# Editing a nanobody against the methyltransferase EFM7

The target is protein N-terminal and lysine N-methyltransferase EFM7: MSSDSDIEIDGNIFEEPEGYLPPPPEPTFETYTRDSKYVKDGQPANVRMRLVGKSPLWGHLLWNAGKVTADYMDLKRDEWITGKTVLELGAAAALPSLLASLTADNVVITDYPDPDLIDNINENVKLLRESVPNGAKLPITVEGYIWGNPVDDLLNAKNQNGRKFDLIILSDLIFNHSEHEKLIRTCDKCLAPDGKLFVVFTHHRPKLADKDLAFFPTAKEQAGFKSERIIEKKMTPMFEEEEETAHIRSMVYGYVVTR

The starting binder is a 120-residue nanobody: QVKLQQSGGGLVQPGGSLRLSCAASESTDGINIMGWYRQAPGNQRELVATIAFTGTTYYADSVKGRFTISRDNAKNTVYLQMNNLEPGDTAVYYCNLDIMVGWRVTRSYWGQGTQVTVSS

Modelled complex:
């Protein structure tokens, strides 16, 4: 018998009461250093950000993809960013969006509406604003958003004015296999006719790599999106990893996806 | 619904060694981090060591070089080898499993606690 009134119910019975949760660990910070050739007068050469998670290992698990995504905000700045509107889904520390905000027309940064995630993005935006002249004028809005939901709040975010986005960043999201259709639905509703998705990822679970890659044929079937791989880069891991699968997890892939 | 069953611990003299074990009742094949935290009387619970599903480890400075965390994914078990124990290591040690359940949202599970006492 399954009933909401049954006391013996689920694994939540065996979780510690809320009062037993450990205090938050000390915040973990990382600094992203830009290639000096991209740094313009009045812009930071270094972007400091707080990472989310009970262990430093959480923040660093996603570092390679986030770093590569951030590198491309500078590398493709003139074509993809300057004067464009940008949406980031599942932003975590939001490093790519922080860099994009330096020259974008508007940036909307989103993640799951968990207070810890949203508060962390807001702190990182605050750190960026404090590091640049006129930081208060950086065109950044932070929103909680659940993939696949109505997009009205994204399109009507401050300074977006109902416009669809020129660039949508999906940095290290596609390991969430059950969310692929919802992600694609959101992108289809938000992407400008001549806009791009930038999809960057690692295969965190090498045995499930084919499921990660299924994102692209699903995007084609569901929304007619066309995909081109433009990044295949080996990265040095930040922490020592198990040798058997380390070479697979060290690879970062990036795709440009268009209508 | 994951249960974490801890074993090991006890009383040991300074300089001695202990090994803690923690077995999860279900597979830990997902994206997760297991680890050990400790709480001494009057103190907040603090991170001791963590290990990702990939085998990557992290240690608090106070235990580096003395403690070794490892995991056996086939047995869904994490281990903490504690060498050269000091009175300051006296605490209740808690096993933690932190599982990513979607996006970057995690769900934490905790073991029942194991007392470690280092006394001359």
């Amino acid at each position: 018998m399954s009933s909401d009134s049954d006391i013996e119910i689920d694994g939540n019975i065996f979780e510690e009461p809320e009062g037993y949760l450990p205090p938050p660990p000390e915040p973990t910070f990382e600094t992203y250093t830009r290639d000096s050739k991209y740094v313009k007068d009045g812009q930071p050469a270094n972007v400091r950000m707080r990472l989310v998670g009970k262990s430093p290992l959480w923040g660093h698990l996603l570092w390679n993809a986030g770093k590569v995504t951030a590198d491309y905000m500078d590398l493709k700045r003139d074509e993809w960013i300057t004067g464009k509107t940008v949406l980031e889904l599942g932003a975590a520390a939001a490093l790519p969006s922080l860099l994009a905000s330096l020259t974008a027309d508007n940036v909307v940064i989103t993640d799951y509406p968990d207070p810890d995630l949203i508060d962390n993005i807001n702190e990182n935006v605050k750190l960026l604003r404090e590091s640049v002249p006129n930081g208060a004028k950086l065109p950044i809005t932070v929103e909680g958003y659940i993939w696949g939901n109505p997009v009205d709040d994204l399109l009507n975010a401050k300074n977006q004015n109902g416009r669809k986005f020129d660039l949508i960043i999906l940095s290290d999201l596609i390991f969430n296999h059950s969310e692929h259709e919802k992600l694609i639905r959101t992108c289809d509703k938000c992407l400008a006719p001549d806009g791009k998705l930038f999809v960057v990822f690692t295969h965190h679970r090498p045995k499930l790599a084919d499921k990660d890659l299924a994102f692209f044929p699903t995007a084609k079937e569901q929304a007619g999106f066309k995909s081109e791989r433009i990044i295949e880069k080996k990265m040095t891991p930040m922490f020592e990893e198990e040798e058997e699968t380390a070479h697979i997890r060290s690879m970062v892939y990036g795709y440009v996806v268009t209508r | 619904q994951v249960k974490l069953q801890q074993s090991g611990g006890g009383l040991v003299q300074p300089g001695g060694s202990l090994r803690l074990s923690c077995a999860a009742s279900e597979s830990t094949d997902g994206i997760n981090i297991m680890g050990w935290y400790r709480q001494a009387p009057g103190n907040q619970r603090e991170l001791v060591a963590t290990i990702a599903f990939t085998g990557t480890t992290y240690y608090a400075d106070s235990v580096k070089g003395r403690f070794t965390i490892s995991r056996d994914n086939a047995k869904n078990t994490v281990y903490l080898q504690m060498n050269n124990l000091e009175p300051g290591d006296t605490a209740v040690y808690y096993c933690n499993l932190d599982i990513m359940v979607g996006w970057r949202v995690t769900r934490s599970y905790w073991g029942q606690g194991t007392q470690v006492t280092v006394s001359s």

The site centers on target residues K54 to L62, including L57 and W58. Around them lie a patch at Y112, I146 and W147, a loop at G90 to A92, and a flank with F175, H204, F239 and R249. All three binder CDR loops take part, along with some framework. Numbering runs sequentially along each chain, not by an antibody scheme.

None of these binders has been made or tested; structures and outcomes alike are computed.

## 1. F to R at position 53, T to Y at position 56

With these CDR2 edits, predicted binding is diminished relative to the start. Binder F53 rests against target L61, while arginine finds no steady partner. Binder Y56 keeps threonine's contacts with target L57 and F239 and adds H60. The lost hydrophobic contact may outweigh that gain.

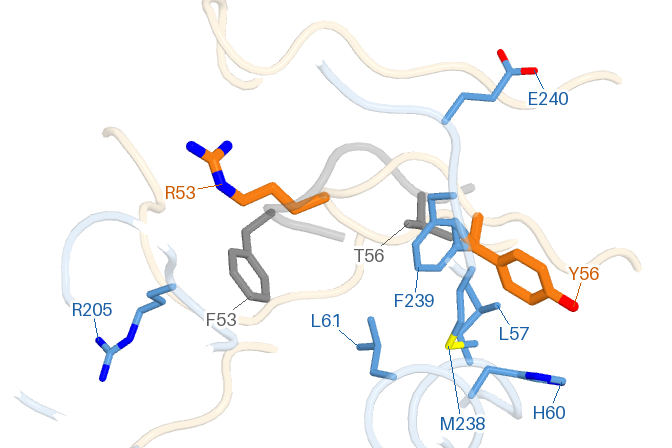
Edits F53R and T56Y near target L57, H60, L61 and F239, with old side chains gray, new ones orange and target residues blue. These views use one predicted model apiece and draw its polar contacts as dashes; the text counts only contacts that most of the models share.

## 2. D to V at position 98, S to Q at position 108

Judged against the running best, still the starting design, this pair confers greatly diminished predicted binding. In CDR3, D98 hydrogen-bonds to target W58 and S108 to target K54. Valine cannot form the first bond, a plausible cost, but the mutant cannot be placed reliably enough to check.

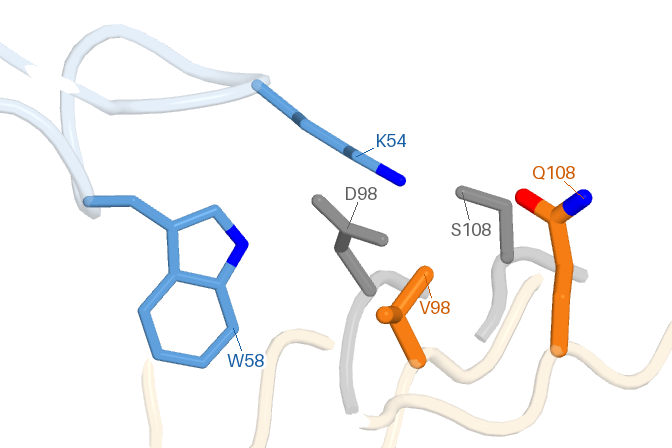
Edits D98V and S108Q with target K54 and W58.

## 3. T to D at position 54, D to Y at position 98

This variant is predicted to perform far worse than the running best. Originally, T54 in CDR2 lies against target R249, and binder D98 against target W58. The new binding geometry is uncertain, so a poor fit for the bulky tyrosine is only a guess.

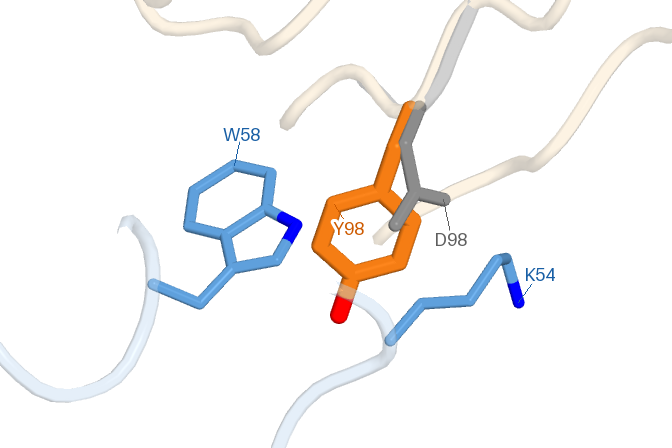
Edit D98Y, laid onto the earlier design's pose, with target K54 and W58.

## 4. D to Q at position 98, G to N at position 102

Predicted affinity goes down sharply. Glutamine still hydrogen-bonds to target W58, and CDR3 position 102 only grazes target N176 either way. However, the binder moves, and its I33, L47 and T50 lose target S55. A hydrogen bond alone may be insufficient at 98, where aspartate's charge or shorter reach could matter.

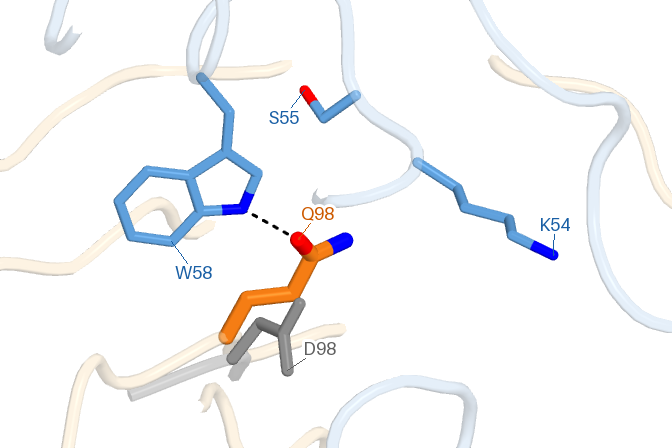
Edit D98Q with target K54, S55 and W58.

## 5. N to R at position 96, W to Q at position 103

With these CDR3 edits in place, the binder is predicted to underperform the running best. Binder W103 spreads across target Y112, Y145, I146 and W147 and hydrogen-bonds to N176 and E179. Glutamine stays on that patch but bonds to the Y145 and W147 backbone instead. Binder position 96 loses a faint contact with target K54, and the shifted binder loses contacts with target S55. The broad indole ring probably suits this largely aromatic surface better.

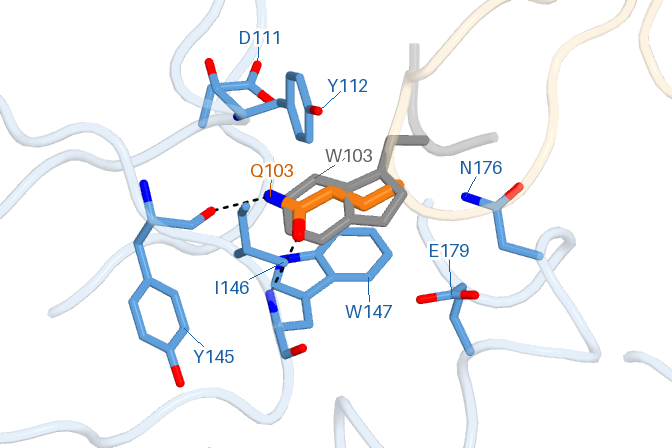
Edit W103Q among target Y112, Y145, I146, W147, N176 and E179.

## 6. Y to L at position 58, M to S at position 100

In this mutant, modelled binding is diminished. Y58 in CDR2 covers target P56, L57 and F239, whereas leucine misses F239. M100 in CDR3 spans target W58 and F175, whereas serine reaches only W58. The binder also moves, breaking its S108 bond to target K54. Either smaller side chain could be responsible.

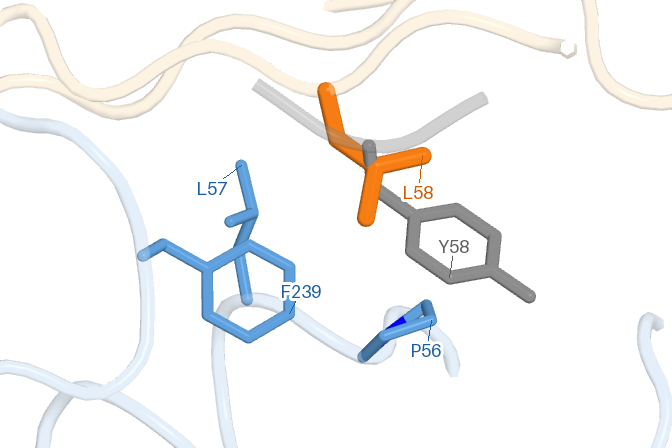
Edit Y58L with target P56, L57 and F239.

## 7. T to D at position 54, Y to D at position 58

Compared with the running best, the two aspartates confer weaker predicted binding. Binder D54 stays against target R249 and gains a backbone hydrogen bond to it. Binder D58 keeps target L57 but gives up P56 and F239, and contacts with target S55 go as the binder shifts. Putting a charge on tyrosine's nonpolar patch is a likely cost.

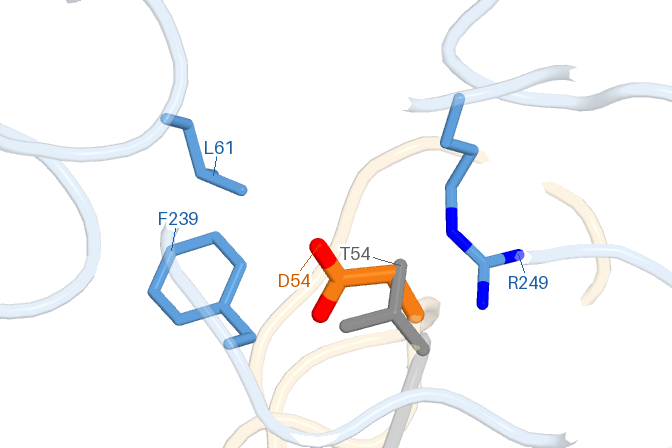
Edit T54D with target L61, F239 and R249.

## 8. I to Q at position 51, T to I at position 54

Against the target, this CDR2 variant is expected to perform far worse than the running best. Binder I54 reaches target W58, W63, H204 and F239, while Q51 loses a marginal contact with target L57. The binder settles differently, gaining some contacts but pulling its I31 off target W58 and its I33 off target S55 and L57. The additions apparently cannot replace that central packing.

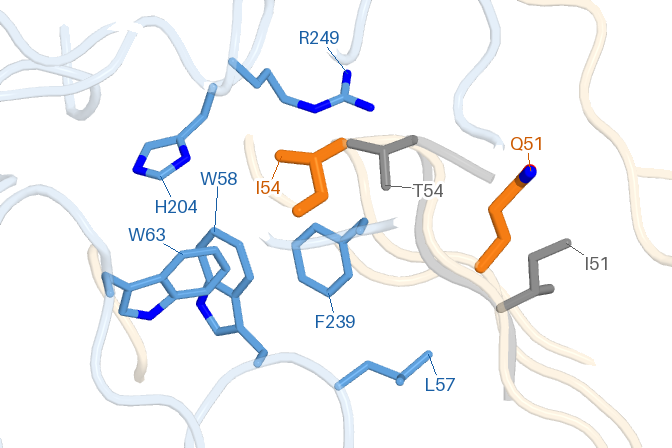
Edits I51Q and T54I with target L57, W58, W63, H204, F239 and R249.

## 9. A to Y at position 52, T to D at position 54

Computed affinity falls steeply. A52 in CDR2 just brushes target L57, and tyrosine makes no lasting contact. Binder D54 touches target H204 as well as R249, but binder I33 and T50 come away from target S55. The large ring at 52 may force this repositioning.

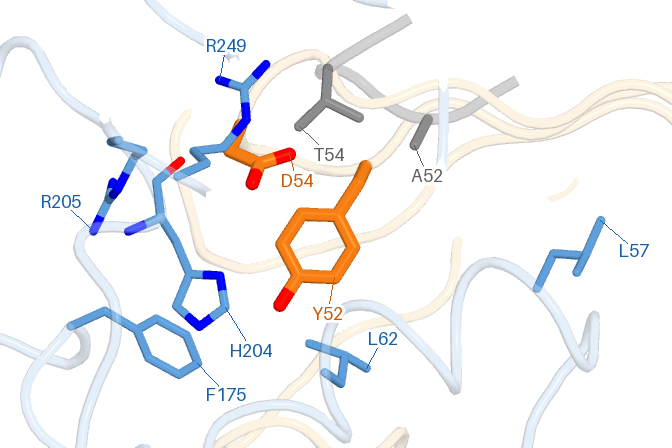
Edits A52Y and T54D near target L57, H204 and R249.

## 10. T to A at position 54, S to Y at position 108

Carrying these edits, the binder falls far short of the running best in the prediction. They replace the threonine that meets target R249 and the serine that bonds to target K54. No dependable arrangement of the complex emerges, so the contacts cannot explain the drop.

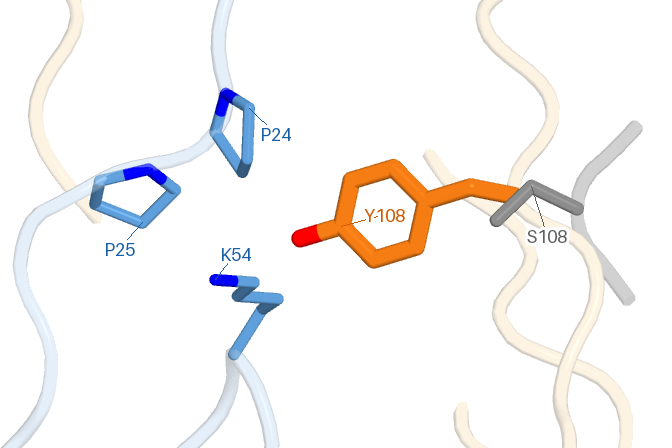
Edit S108Y with target P24, P25 and K54.

## 11. R to S at position 104, T to L at position 106

For this CDR3 mutant, predicted binding is enhanced. Binder R104 hydrogen-bonds to the target backbone at G90, S171 and D172. Serine instead bonds to target D111, keeps A92 and adds L117. Binder L106 retains target W58 and picks up V52, a natural partner for leucine. As the binder shifts, its M100 also reaches target L62.

Added nonpolar packing may explain the gain, though neither edit is isolated. Both carry forward into the new running best.

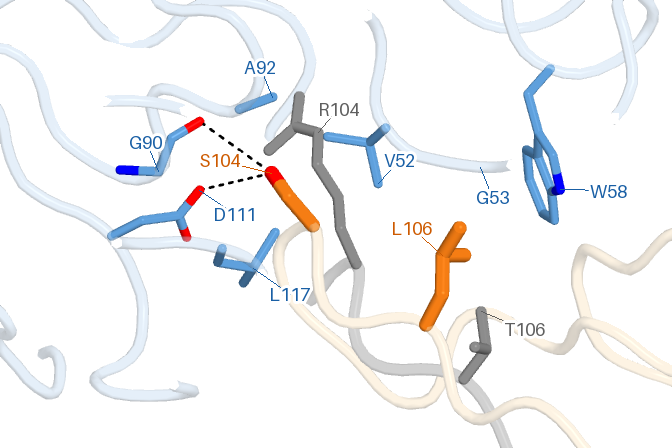
Edits R104S and T106L with target V52, W58, G90, A92, D111 and L117.

## 12. S to N at position 104, S to D at position 108

Judged against the new running best, this pair confers improved predicted binding. Binder N104 keeps serine's partners, and its longer amide adds a hydrogen bond to the target G90 backbone. Binder S108 has no steady contact in mutant 11, whereas D108 forms a salt bridge with target K54. Either polar match could supply the gain, and both edits carry forward.

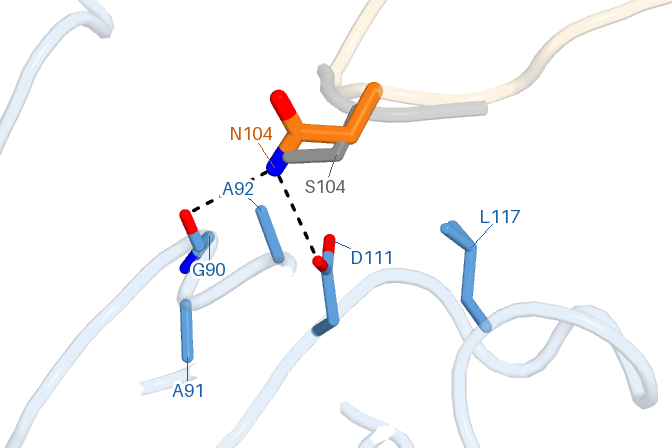
Edit S104N with target G90, A91, A92, D111 and L117.

## 13. F to L at position 53, L to F at position 106

This variant is predicted to do far worse than the running best, now mutant 12. Binder L53 loses target L61 and only skims E243. Binder F106 keeps target V52 and W58 and adds G53, but the binder shifts. That breaks a salt bridge from its D98 to target K54, along with packing against target S55 and R205. Either edit could cause the movement.

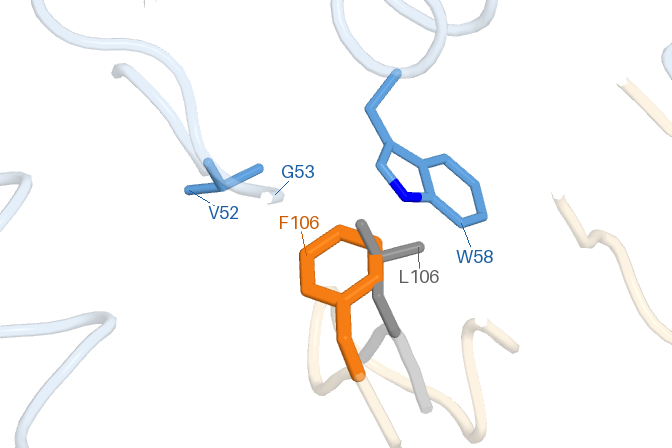
Edit L106F with target V52, G53 and W58.

## 14. I to R at position 31, F to Y at position 53

Predicted affinity goes down. I31 in CDR1 nestles among target W58, F175, H204 and R205. Arginine gains a hydrogen bond to H204 but loses W58 and R205, whose like charge may repel it. Binder Y53 has only glancing contact with target L61 and H204, so even an added hydroxyl may be unwelcome.

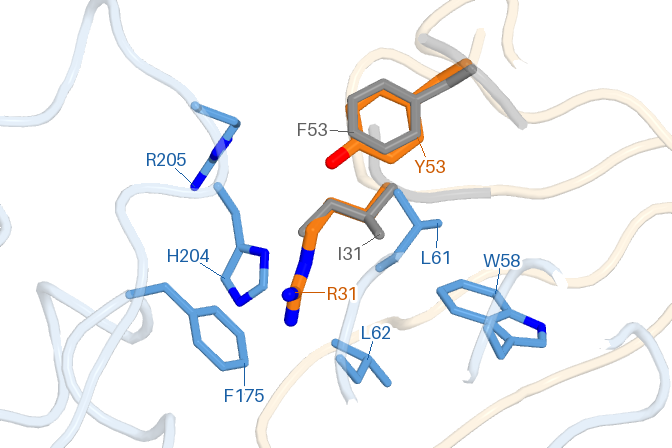
Edits I31R and F53Y with target W58, L61, F175, H204 and R205.

## 15. F to N at position 53, T to A at position 57

With these CDR2 edits in place, the binder is expected to underperform the running best. Binder N53 cannot hold target L61, and position 57 remains marginal to the interface. Binder I31 also loses target R205, and binder L106 loses target V52. The missing phenyl ring seems the likelier cause.

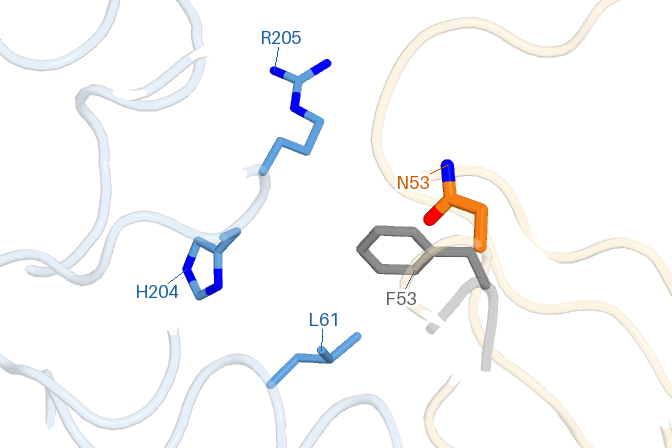
Edit F53N with target L61, H204 and R205.

## The best design and what EFM7 wants

Mutant 12 is the overall best, carrying R to N at position 104, T to L at position 106 and S to D at position 108. It is predicted to bind better than the start, with moderate confidence in the modelled interface.

Its sequence: QVKLQQSGGGLVQPGGSLRLSCAASESTDGINIMGWYRQAPGNQRELVATIAFTGTTYYADSVKGRFTISRDNAKNTVYLQMNNLEPGDTAVYYCNLDIMVGWNVLRDYWGQGTQVTVSS

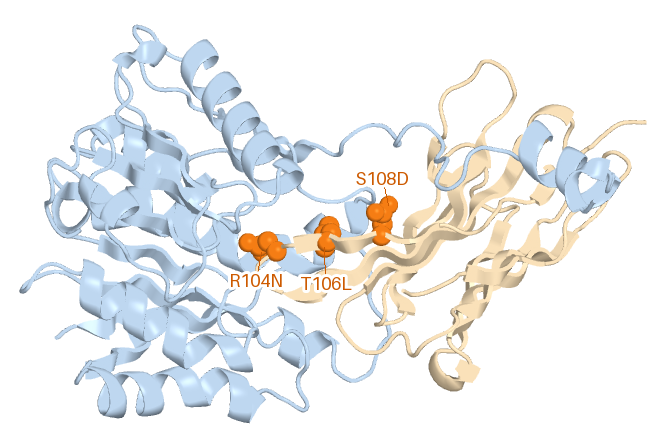
The whole final complex, with the target pale blue, the binder pale orange and side chains that differ from the start as orange spheres.

Every mutant pairs two edits, so single-position preferences are inferences. The predictions favor nonpolar cover around target W58, supplied by binder I31, I33, M100 and L106. They also favor aromatic binder residues: F53 on target L61, Y58 on target P56, L57 and F239, and W103 on target Y112, I146 and W147. For polar contacts, they favor aspartates at binder 98 and 108 beside target K54, and a compact hydrogen-bonding residue such as asparagine at 104, facing target G90 and D111.

They argue against replacing binder F53, T54 or D98, shrinking Y58 or W103, or introducing arginine at 31 or tyrosine at 52 or 108. Across the site, they favor keeping binder I33, L47 and T50 seated on target S55, since every mutant seen to lose contact there is predicted to bind worse, whatever it gains elsewhere.